The target is heptaprenyl diphosphate synthase from Sporosarcina, or possibly one domain of it. The site is a largely helical surface that mixes hydrophobic and charged side chains.

Target sequence: MPWNGETVMNKNELNSIVENYINDLQCALREPILKRVIGHFPVDSIKAFFLLLPIVNEEIKEDKLRKITLSLGAIHAAFDVHDRIESAQATSAEQQLTVLAGDHFSGIHYRILAEIGEFAFIRELSQTIAHINEQKTSLHHERRITGPVLLERLRVIESGCIATFYKSYGFDSYLELMETVLTFVRLDRMATSAEQQAFRIDESIIQQAMDLLLPKLNQELEQISSLHPALQQVIQELVNPLTSLS

The starting design, a 93-residue minibinder: MKKKKKKIKKKVKKFIKFLVKILEQLQKEILELMKEVLELLEKKKKGKGKNKDKRKKEELKLFKKAKKFAEKRAELFKAMKKLLDKVFKPKNK

Structure prediction before any mutation:
């Protein structure tokens, strides 16, 4: 695709775009007391990439979409902080601080969307958030999960908010790629480390889910040639086994 | 009638201002509660083992306060959802 004398966005430009977004998100989430409450809280850069993917690929410069992606970054941060809660003493001050920090991020999410008047999206996303919470609860309480069920729960948990964003704002063509790659990244993480033991899911079930996902992933990877090359490179790095080890 | 649509737009603007104010107040309440819980936690960490019963009482009071706040927040979001459903009914999918 030809652009103003420069035919291809390069990797450094993409990295700067993602880094600027992460910085903006961190500023939007920042309160002085949070550093004392939860310490340094890293933003999920992979989900940040997929929030930006269609905007970058289509060269959209709409300020409203930027604010929507920030609101989604905030709700992702809320989920991530709440995931730090272990089943421990309900009266623990440390656990209560973690719950409050997550509630703070969730509040920022709603305030951003309310300020720009995206109430139809708030409504759709609230249904998605409830569904994600149901899937997280089911995942933690299931004793004999199957590969297909694991795959579907992870798809909803990892990709649900971004999927709702894509569907609501005309990015449906990116949907299956995003869901498949995010689900793969989560399964690969579960297969290689302590997450497998933390969820108490048999290694064979994780492998069954991966076997079901890989044909779809390969199909989606064959179809990314329409994306700007720098975007293709990031996606390939996310799914390359060598990149997964780093 | 055009007068009816103009009245709806004015109601939407009022709702936005009201909602943003409530969300800002909730943010302030969350930050104040974090400060209170953090101060209690720092007292525990500095080896203030004296008056353990008093400290347990303070901790329970703060958890009750946090529970009441969570209930207030849940009721607010439930009311907000009902209002959004009435004003912004979804189209058939």
């Amino acid at each position: 695709m030809p652009w103003n004398g420069e035919t291809v966005m390069n990797k450094n430009e993409l990295n700067s775009i993602v880094e600027n977004y992460i910085n903006d998100l961190q500023c939007a989430l920042r309160e002085p007391i949070l550093k004392r409450v939860i310490g340094h809280f890293p933003v999920d850069s992979i989900k940040a990439f997929f929030l930006l993917l269609p905007i970058v690929n289509e060269e959209i410069k709409e300020d409203k979409l930027r604010k929507i992606t920030l609101s989604l970054g905030a709700i992702h941060a809320a989920f991530d902080v709440h995931d730090r809660i272990e089943s421990a003493q309900a009266t623990s001050a440390e656990q209560q601080l973690t719950v409050l920090a997550g509630d703070h991020f969730s509040g920022i999410h709603y305030r951003i969307l309310a300020e720009i008047g995206e109430f139809a999206f708030i409504r759709e996303l609230s249904q998605t958030i409830a569904h994600i919470n149901e899937q997280k609860t089911s995942l933690h309480h299931e004793r004999r999960i199957t590969g297909p069920v694991l795959l579907e729960r992870l798809r909803v948990i990892e990709s649900g908010c971004i999927a709702t964003f894509y569907k609501s704002y005309g990015f449906d063509s990116y949907l299956e790629l995003m869901e498949t790659v995010l689900t793969f990244v989560r399964l690969d993480r579960m297969a290689t480390s302590a997450e497998q033991q933390a969820f108490r899911i048999d290694e064979s079930i994780i492998q069954q889910a991966m076997d079901l996902l890989l044909p779809k992933l390969n199909q989606e990877l064959e179809q990314i040639s329409s994306l700007h090359p720098a975007l293709q490179q990031v996606i390939q790095e996310l799914v390359n086994p060598l990149t997964s080890l780093s | 009638m055009k007068k009816k649509k103009k009245k709806i737009k004015k109601k939407v603007k009022k709702f936005i201002k009201f909602l943003v104010k409530i969300l800002e107040q909730l943010q302030k309440e969350i930050l104040e509660l974090m400060k209170e819980v953090l101060e209690l936690l720092e007292k525990k960490k500095k080896g203030k083992g004296k008056n353990k019963d008093k400290r347990k009482k303070e901790e329970l009071k703060l958890f009750k306060k946090a529970k009441k706040f969570a209930e207030k927040r849940a009721e607010l979001f439930k009311a907000m959802k009902k209002l959004l459903d009435k004003v912004f009914k979804p189209k058939n999918k």

All structures and binding outcomes here are predictions, with no experimental measurements behind them. Each variant mutates the baseline, the best binder so far.

## Variant 1

Q: E24D shortens an acidic side chain in the binder's first helix. The starting design has no reliable pose, so Glu24 has no assignable contacts. How does predicted binding shift, if at all?

A: It shifts upward, and this becomes the baseline. Asp24 packs against target Arg111 and forms a salt bridge with it. Glutamate carries the same charge, so the shorter reach probably places that charge better.

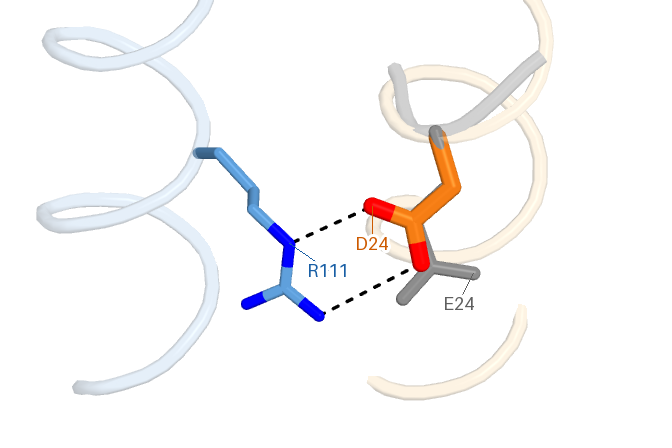
E24D beside target Arg111, with the old side chain gray, the new one orange and target residues blue. Dashes in these pictures mark polar contacts in a single prediction; the text counts only contacts that most of the models share.

## Variant 2

Q: In the binder's second helix, Phe63 rests on target Gln96, while Arg73 forms a salt bridge with target Asp103 and a hydrogen bond with Ser106. Would F63K with R73I be expected to bind less well?

A: Yes, less well, and the baseline stays. The binder no longer docks convincingly. Losing either the aromatic packing or the charge pair could be responsible.

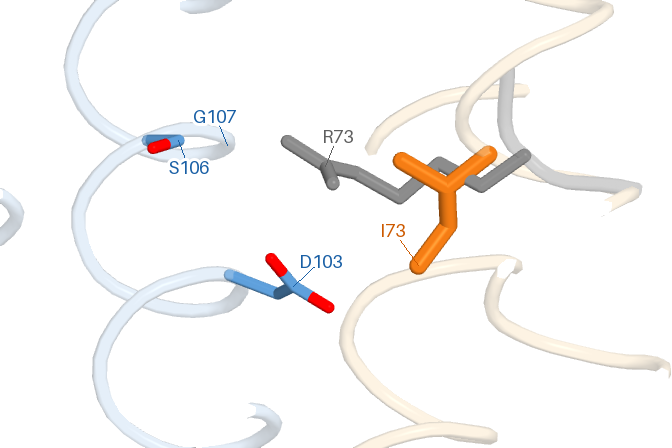
R73I with target Asp103, Ser106 and Gly107.

## Variant 3

Q: First-helix Val20 touches target Glu115, and Gln27 hydrogen-bonds to target His104 and lies against Gly107. Is binding predicted to be better with V20T and Q27G?

A: No, about the same, so neither is kept. Thr20 touches target Arg111, Ala114 and Glu115, while Gly27 has no lasting contact. Small packing gains elsewhere may offset the lost hydrogen bonds.

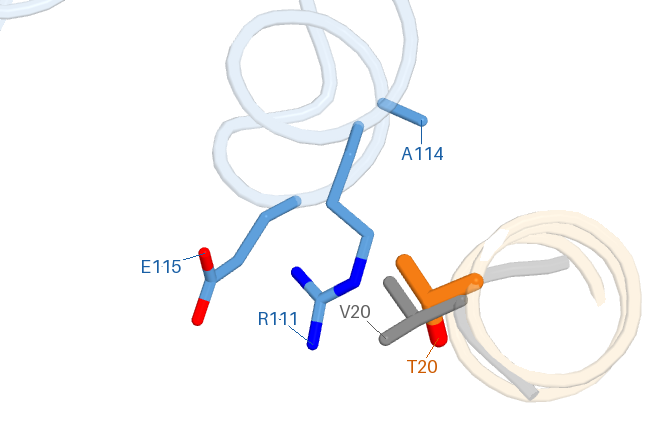
V20T with target Arg111, Ala114 and Glu115.

## Variant 4

Q: Ile30, in the first helix, lies against target Asp103 and His104. Which way, if any, does I30H move predicted binding?

A: It doesn't appreciably move, and Ile30 stays. His30 keeps those neighbours and hydrogen-bonds to the backbone of target Leu100. However, binder Arg73 loses its salt bridge to Asp103, so gains and losses may cancel.

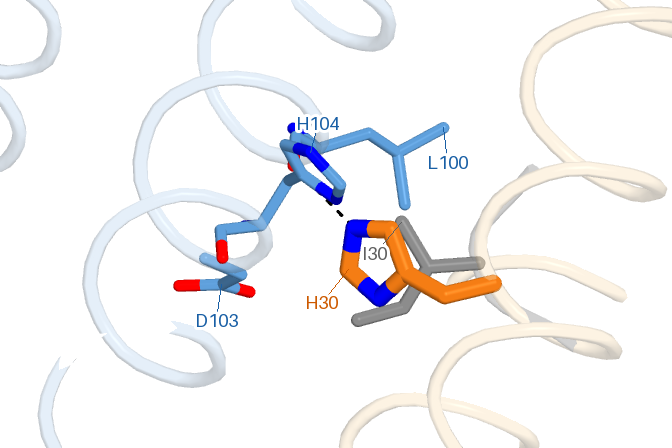
I30H with target Leu100, Asp103 and His104.

## Variant 5

Q: Second-helix Glu59 only grazes target Ser92 and Ala93. Would the E59S variant be modelled as a weaker binder?

A: No, it does about as well and is not kept. Ser59 makes no consistent contact, suggesting that this peripheral position contributes little.

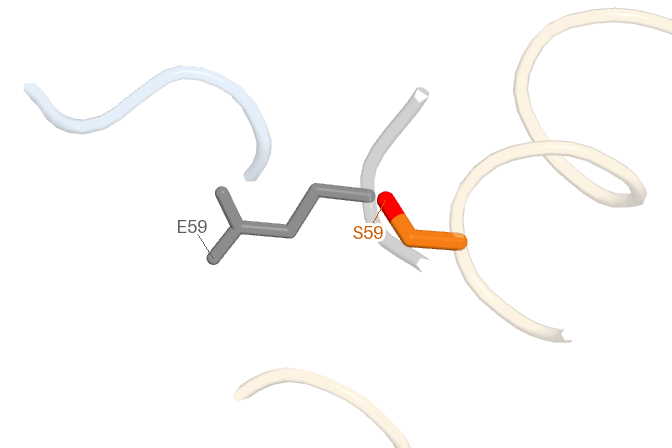
E59S, with the old binder laid onto the new pose and no target residue close enough to draw.

## Variant 6

Q: First-helix Glu42 brushes target Arg36, and binder Arg73 engages target Asp103 and Ser106. Do E42I and R73I together improve predicted binding?

A: No, it is worse, and both are dropped. No dependable pose remains. R73I appears in two unfavourable pairs, which points toward the lost charge pair, though it is never tested alone.

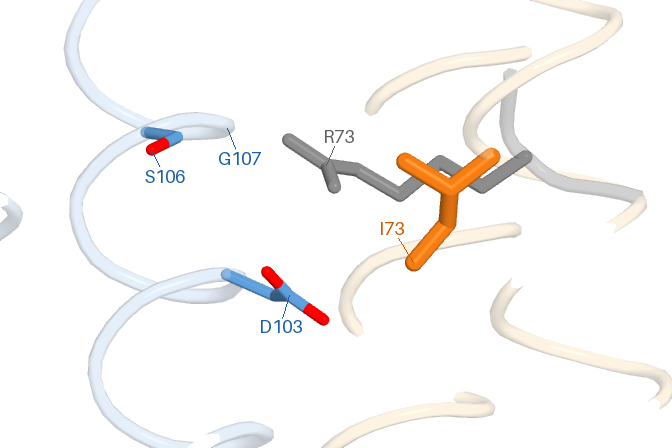
R73I near target Asp103, Ser106 and Gly107.

## Variant 7

Q: Binder Gln27 hydrogen-bonds to target His104, and first-helix Met34 nestles among target Ile33, Leu34, Leu100, Ala101 and His104. How does computed binding respond to Q27L with M34Y?

A: It holds roughly level, and the baseline is unchanged. Leu27 touches His104 and Gly107 without hydrogen bonds. Tyr34 trades Ala101 and His104 for target Val37 and Leu97. This hydrophobic patch seems to accommodate either large side chain.

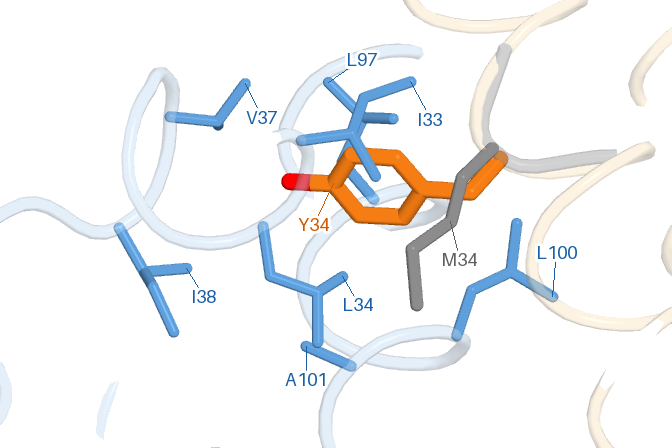
M34Y among target Ile33, Leu34, Val37, Leu97 and Leu100.

## Variant 8

Q: Binder Asp24 pairs with target Arg111, and first-helix Leu31 leans on target Glu31. Would D24Q with L31K lower predicted binding?

A: Yes, and neither is kept. The pose becomes uncertain. Glutamine cannot form the salt bridge, and lysine may pack less well than leucine despite the nearby acid, but their effects cannot be separated here.

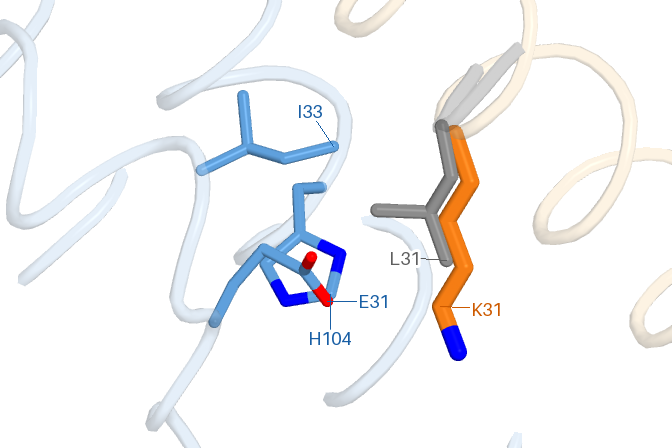
L31K with target Glu31, Ile33 and His104.

## Variant 9

Q: First-helix Leu38 contacts target Ile33 and Arg36, and second-helix Phe77 contacts target Tyr110. Is the binder expected to do better with L38W and F77D?

A: No, about the same, and both are left behind. Trp38 also reaches target Val37, whereas Asp77 scarcely meets Tyr110. Extra packing at one position may balance less at the other.

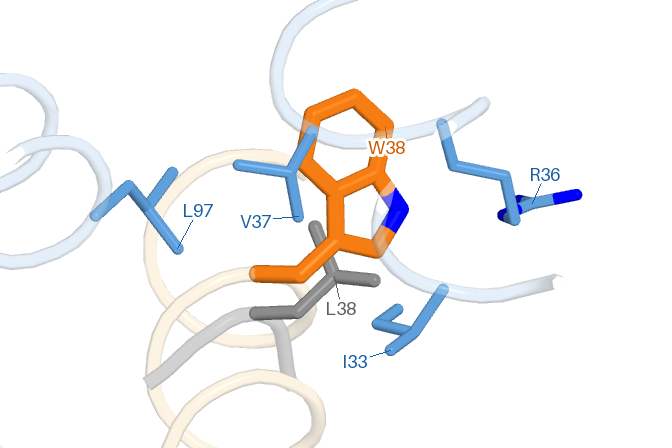
L38W with target Ile33, Arg36, Val37 and Leu97.

## Variant 10

Q: In the second helix, Phe77 sits against target Tyr110 and Leu84 against target Phe119. What shift, if any, is predicted for F77Y with L84M?

A: An upward one, and both join the baseline. Tyr77 retains the Tyr110 contact, and Met84 touches target Ile122 as well as Phe119. Flexible methionine may fill this hydrophobic patch better, although either mutation could account for the gain.

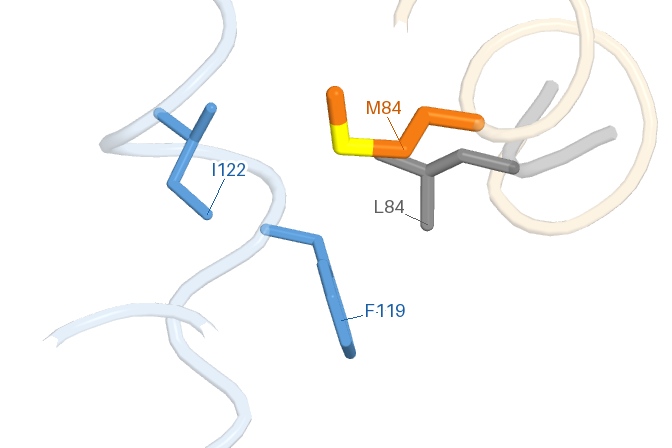
L84M with target Phe119 and Ile122.

## Variant 11

Q: Binder Leu31 packs against Glu31, in a loop of the target. Would L31A be expected to bind less well?

A: Yes, far less well, so Leu31 stays. The variant has no trustworthy pose. One contact hardly explains so large a drop, but leucine's nonpolar bulk may help seat the helix, which would also fit the result with lysine.

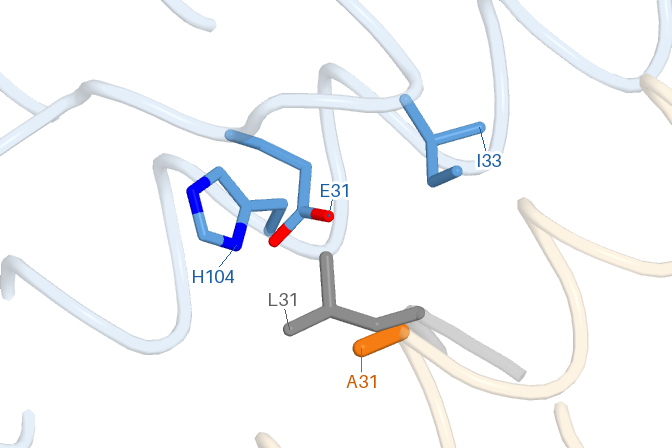
L31A with target Glu31, Ile33 and His104.

## Variant 12

Q: In this baseline, binder Glu42 forms a salt bridge with target Arg36, and second-helix Phe69 lightly touches target Asp103. Is modelled binding better with E42F and F69Y?

A: No, worse, and the pair is discarded. Neither new residue holds a contact, and binder Leu19 loses target Ala114. The missing salt bridge is a plausible cause, though F69Y may contribute.

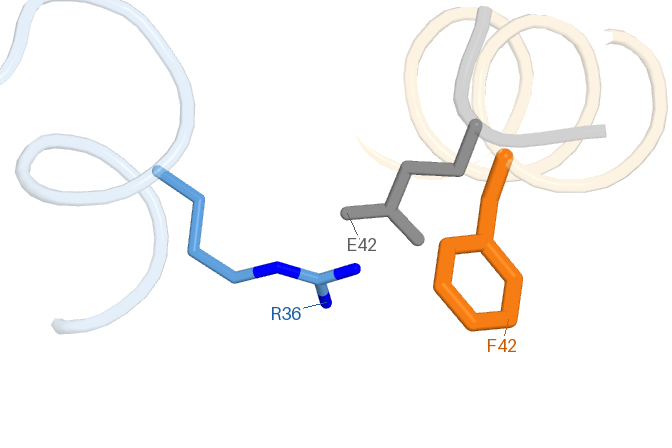
E42F with target Arg36.

## Variant 13

Q: Binder Asp24 makes its salt bridge with target Arg111. How does D24Y shift predicted binding, if at all?

A: It shifts downward, and Asp24 stays. The binder loses its well-defined pose. Tyrosine is bulky and uncharged, and together with the glutamate and glutamine results this suggests a need for both short reach and negative charge.

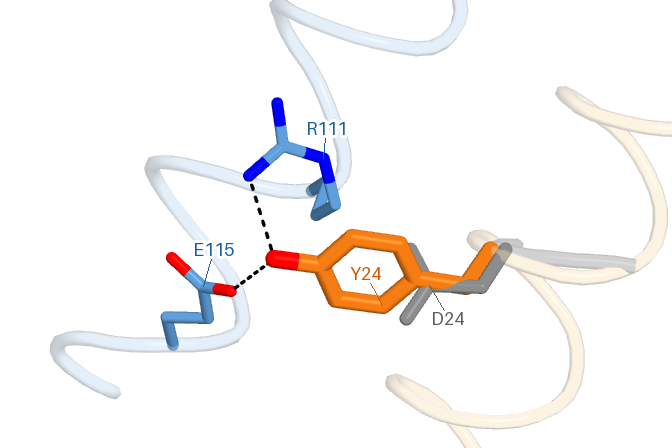
D24Y with target Arg111 and Glu115.

## Variant 14

Q: Binder Ile30 touches target Leu100, Asp103 and His104, and second-helix Phe88 touches target Phe119. Would I30R with F88M weaken predicted binding?

A: No, it is far better, and both are carried forward. Arg30 gives up Leu100 but forms a salt bridge with Asp103. Met88 contacts Phe119 and target Ala120, and binder Lys81 gains a hydrogen bond to target Ser126. A positive charge beside Asp103 probably helps, though the credit cannot be divided between the mutations.

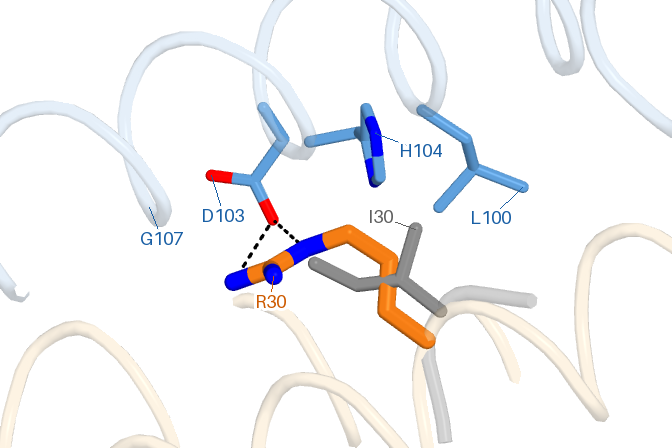
I30R with target Leu100, Asp103, His104 and Gly107.

## Variant 15

Q: In the first helix, Leu19 meets target Phe119, and Leu41 meets target Ala93 and Glu94. Is computed binding better with L19H and L41I?

A: No, about the same, and the baseline stands. His19 adds a hydrogen bond to target Tyr110, and Ile41 reaches target Leu97. Meanwhile binder Lys81, Met84 and Met88 lose contacts, possibly cancelling those gains.

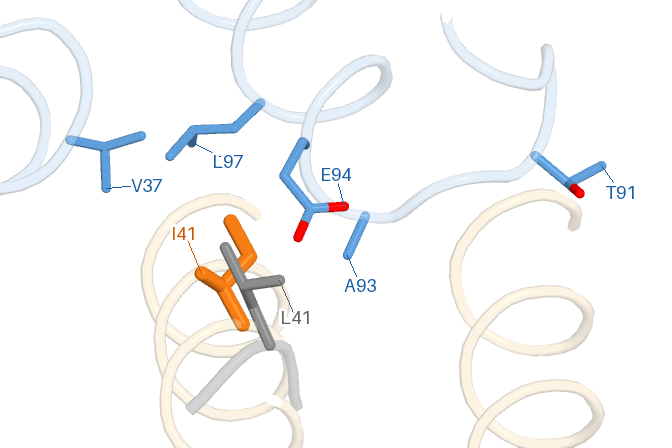
L41I with target Val37, Ala93, Glu94 and Leu97.

## Variant 16

Q: Binder Arg30 lies along target His104 and pairs with Asp103. Does R30Y shift predicted binding?

A: It shifts sharply downward, so Arg30 stays. Tyr30 touches target Leu100 and Asp103 without a salt bridge, and binder Met84 and Met88 lose some packing. Isoleucine and histidine also made no such bridge, which supports a role for arginine's charge, though tyrosine's bulk may add to the cost.

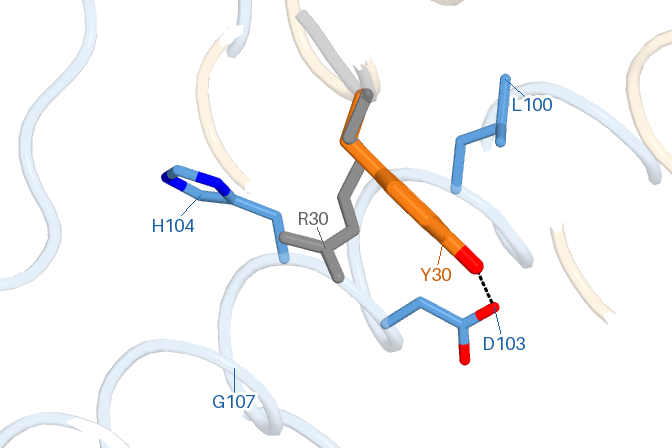
R30Y with target Leu100, Asp103, His104 and Gly107.

## Variant 17

Q: First-helix Leu33 packs against target Leu100, and second-helix Met80 against target Tyr110. Would L33I with M80K be expected to bind less well?

A: Yes, far less well, and neither is kept. Ile33 of the binder only skims Leu100, Lys80 has no stable contact, and binder Lys81 loses its hydrogen bond to target Ser126. Poorer hydrophobic packing at either position could explain the drop.

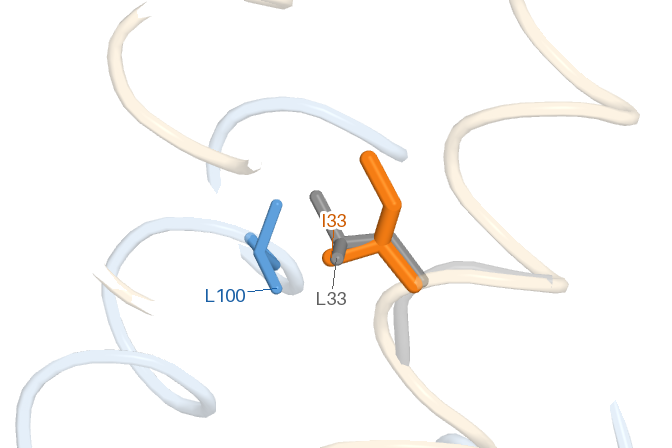
L33I with target Leu100.

## The best design

Variant 14 is the best overall, carrying E24D, I30R, F77Y, L84M and F88M. It has a confidently modelled interface and is predicted to bind far better than the starting design.

Final sequence: MKKKKKKIKKKVKKFIKFLVKILDQLQKERLELMKEVLELLEKKKKGKGKNKDKRKKEELKLFKKAKKFAEKRAELYKAMKKLMDKVMKPKNK

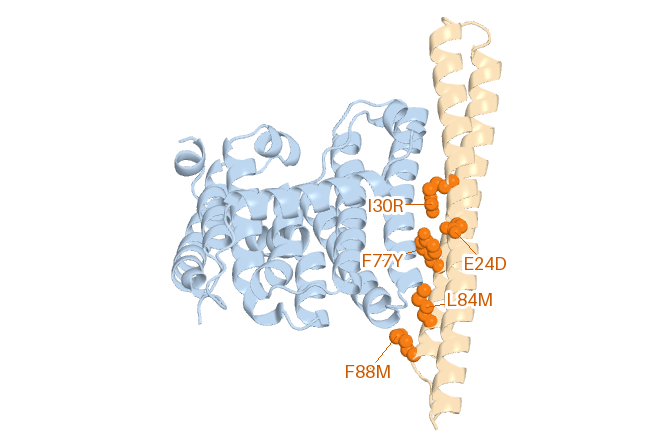
The whole final complex, with the target pale blue, the binder pale orange and side chains that differ from the start as orange spheres.

## What this target wants

The predictions favor well-placed complementary charges. The clearest cases are a short acid at binder position 24, facing target Arg111, and arginine at 30, facing target Asp103. Binder Arg73 also pairs with Asp103, and Glu42 with target Arg36. Both look worth keeping, although they are only mutated alongside other residues.

They also favor hydrophobic packing from both helices: leucine at binder position 31, Leu33 and a large residue at 34 against target Leu100, Tyr77 and Met80 against target Tyr110, and Met84 and Met88 around target Phe119. Binder positions 19, 20, 27, 38, 41 and 59 tolerate the changes tried, mostly in pairs.

On these predictions, avoid tyrosine at 24 or 30 and alanine at 31, and be wary of removing Arg73 or combining isoleucine at 33 with lysine at 80. A new contact often brings no predicted gain when others are lost elsewhere.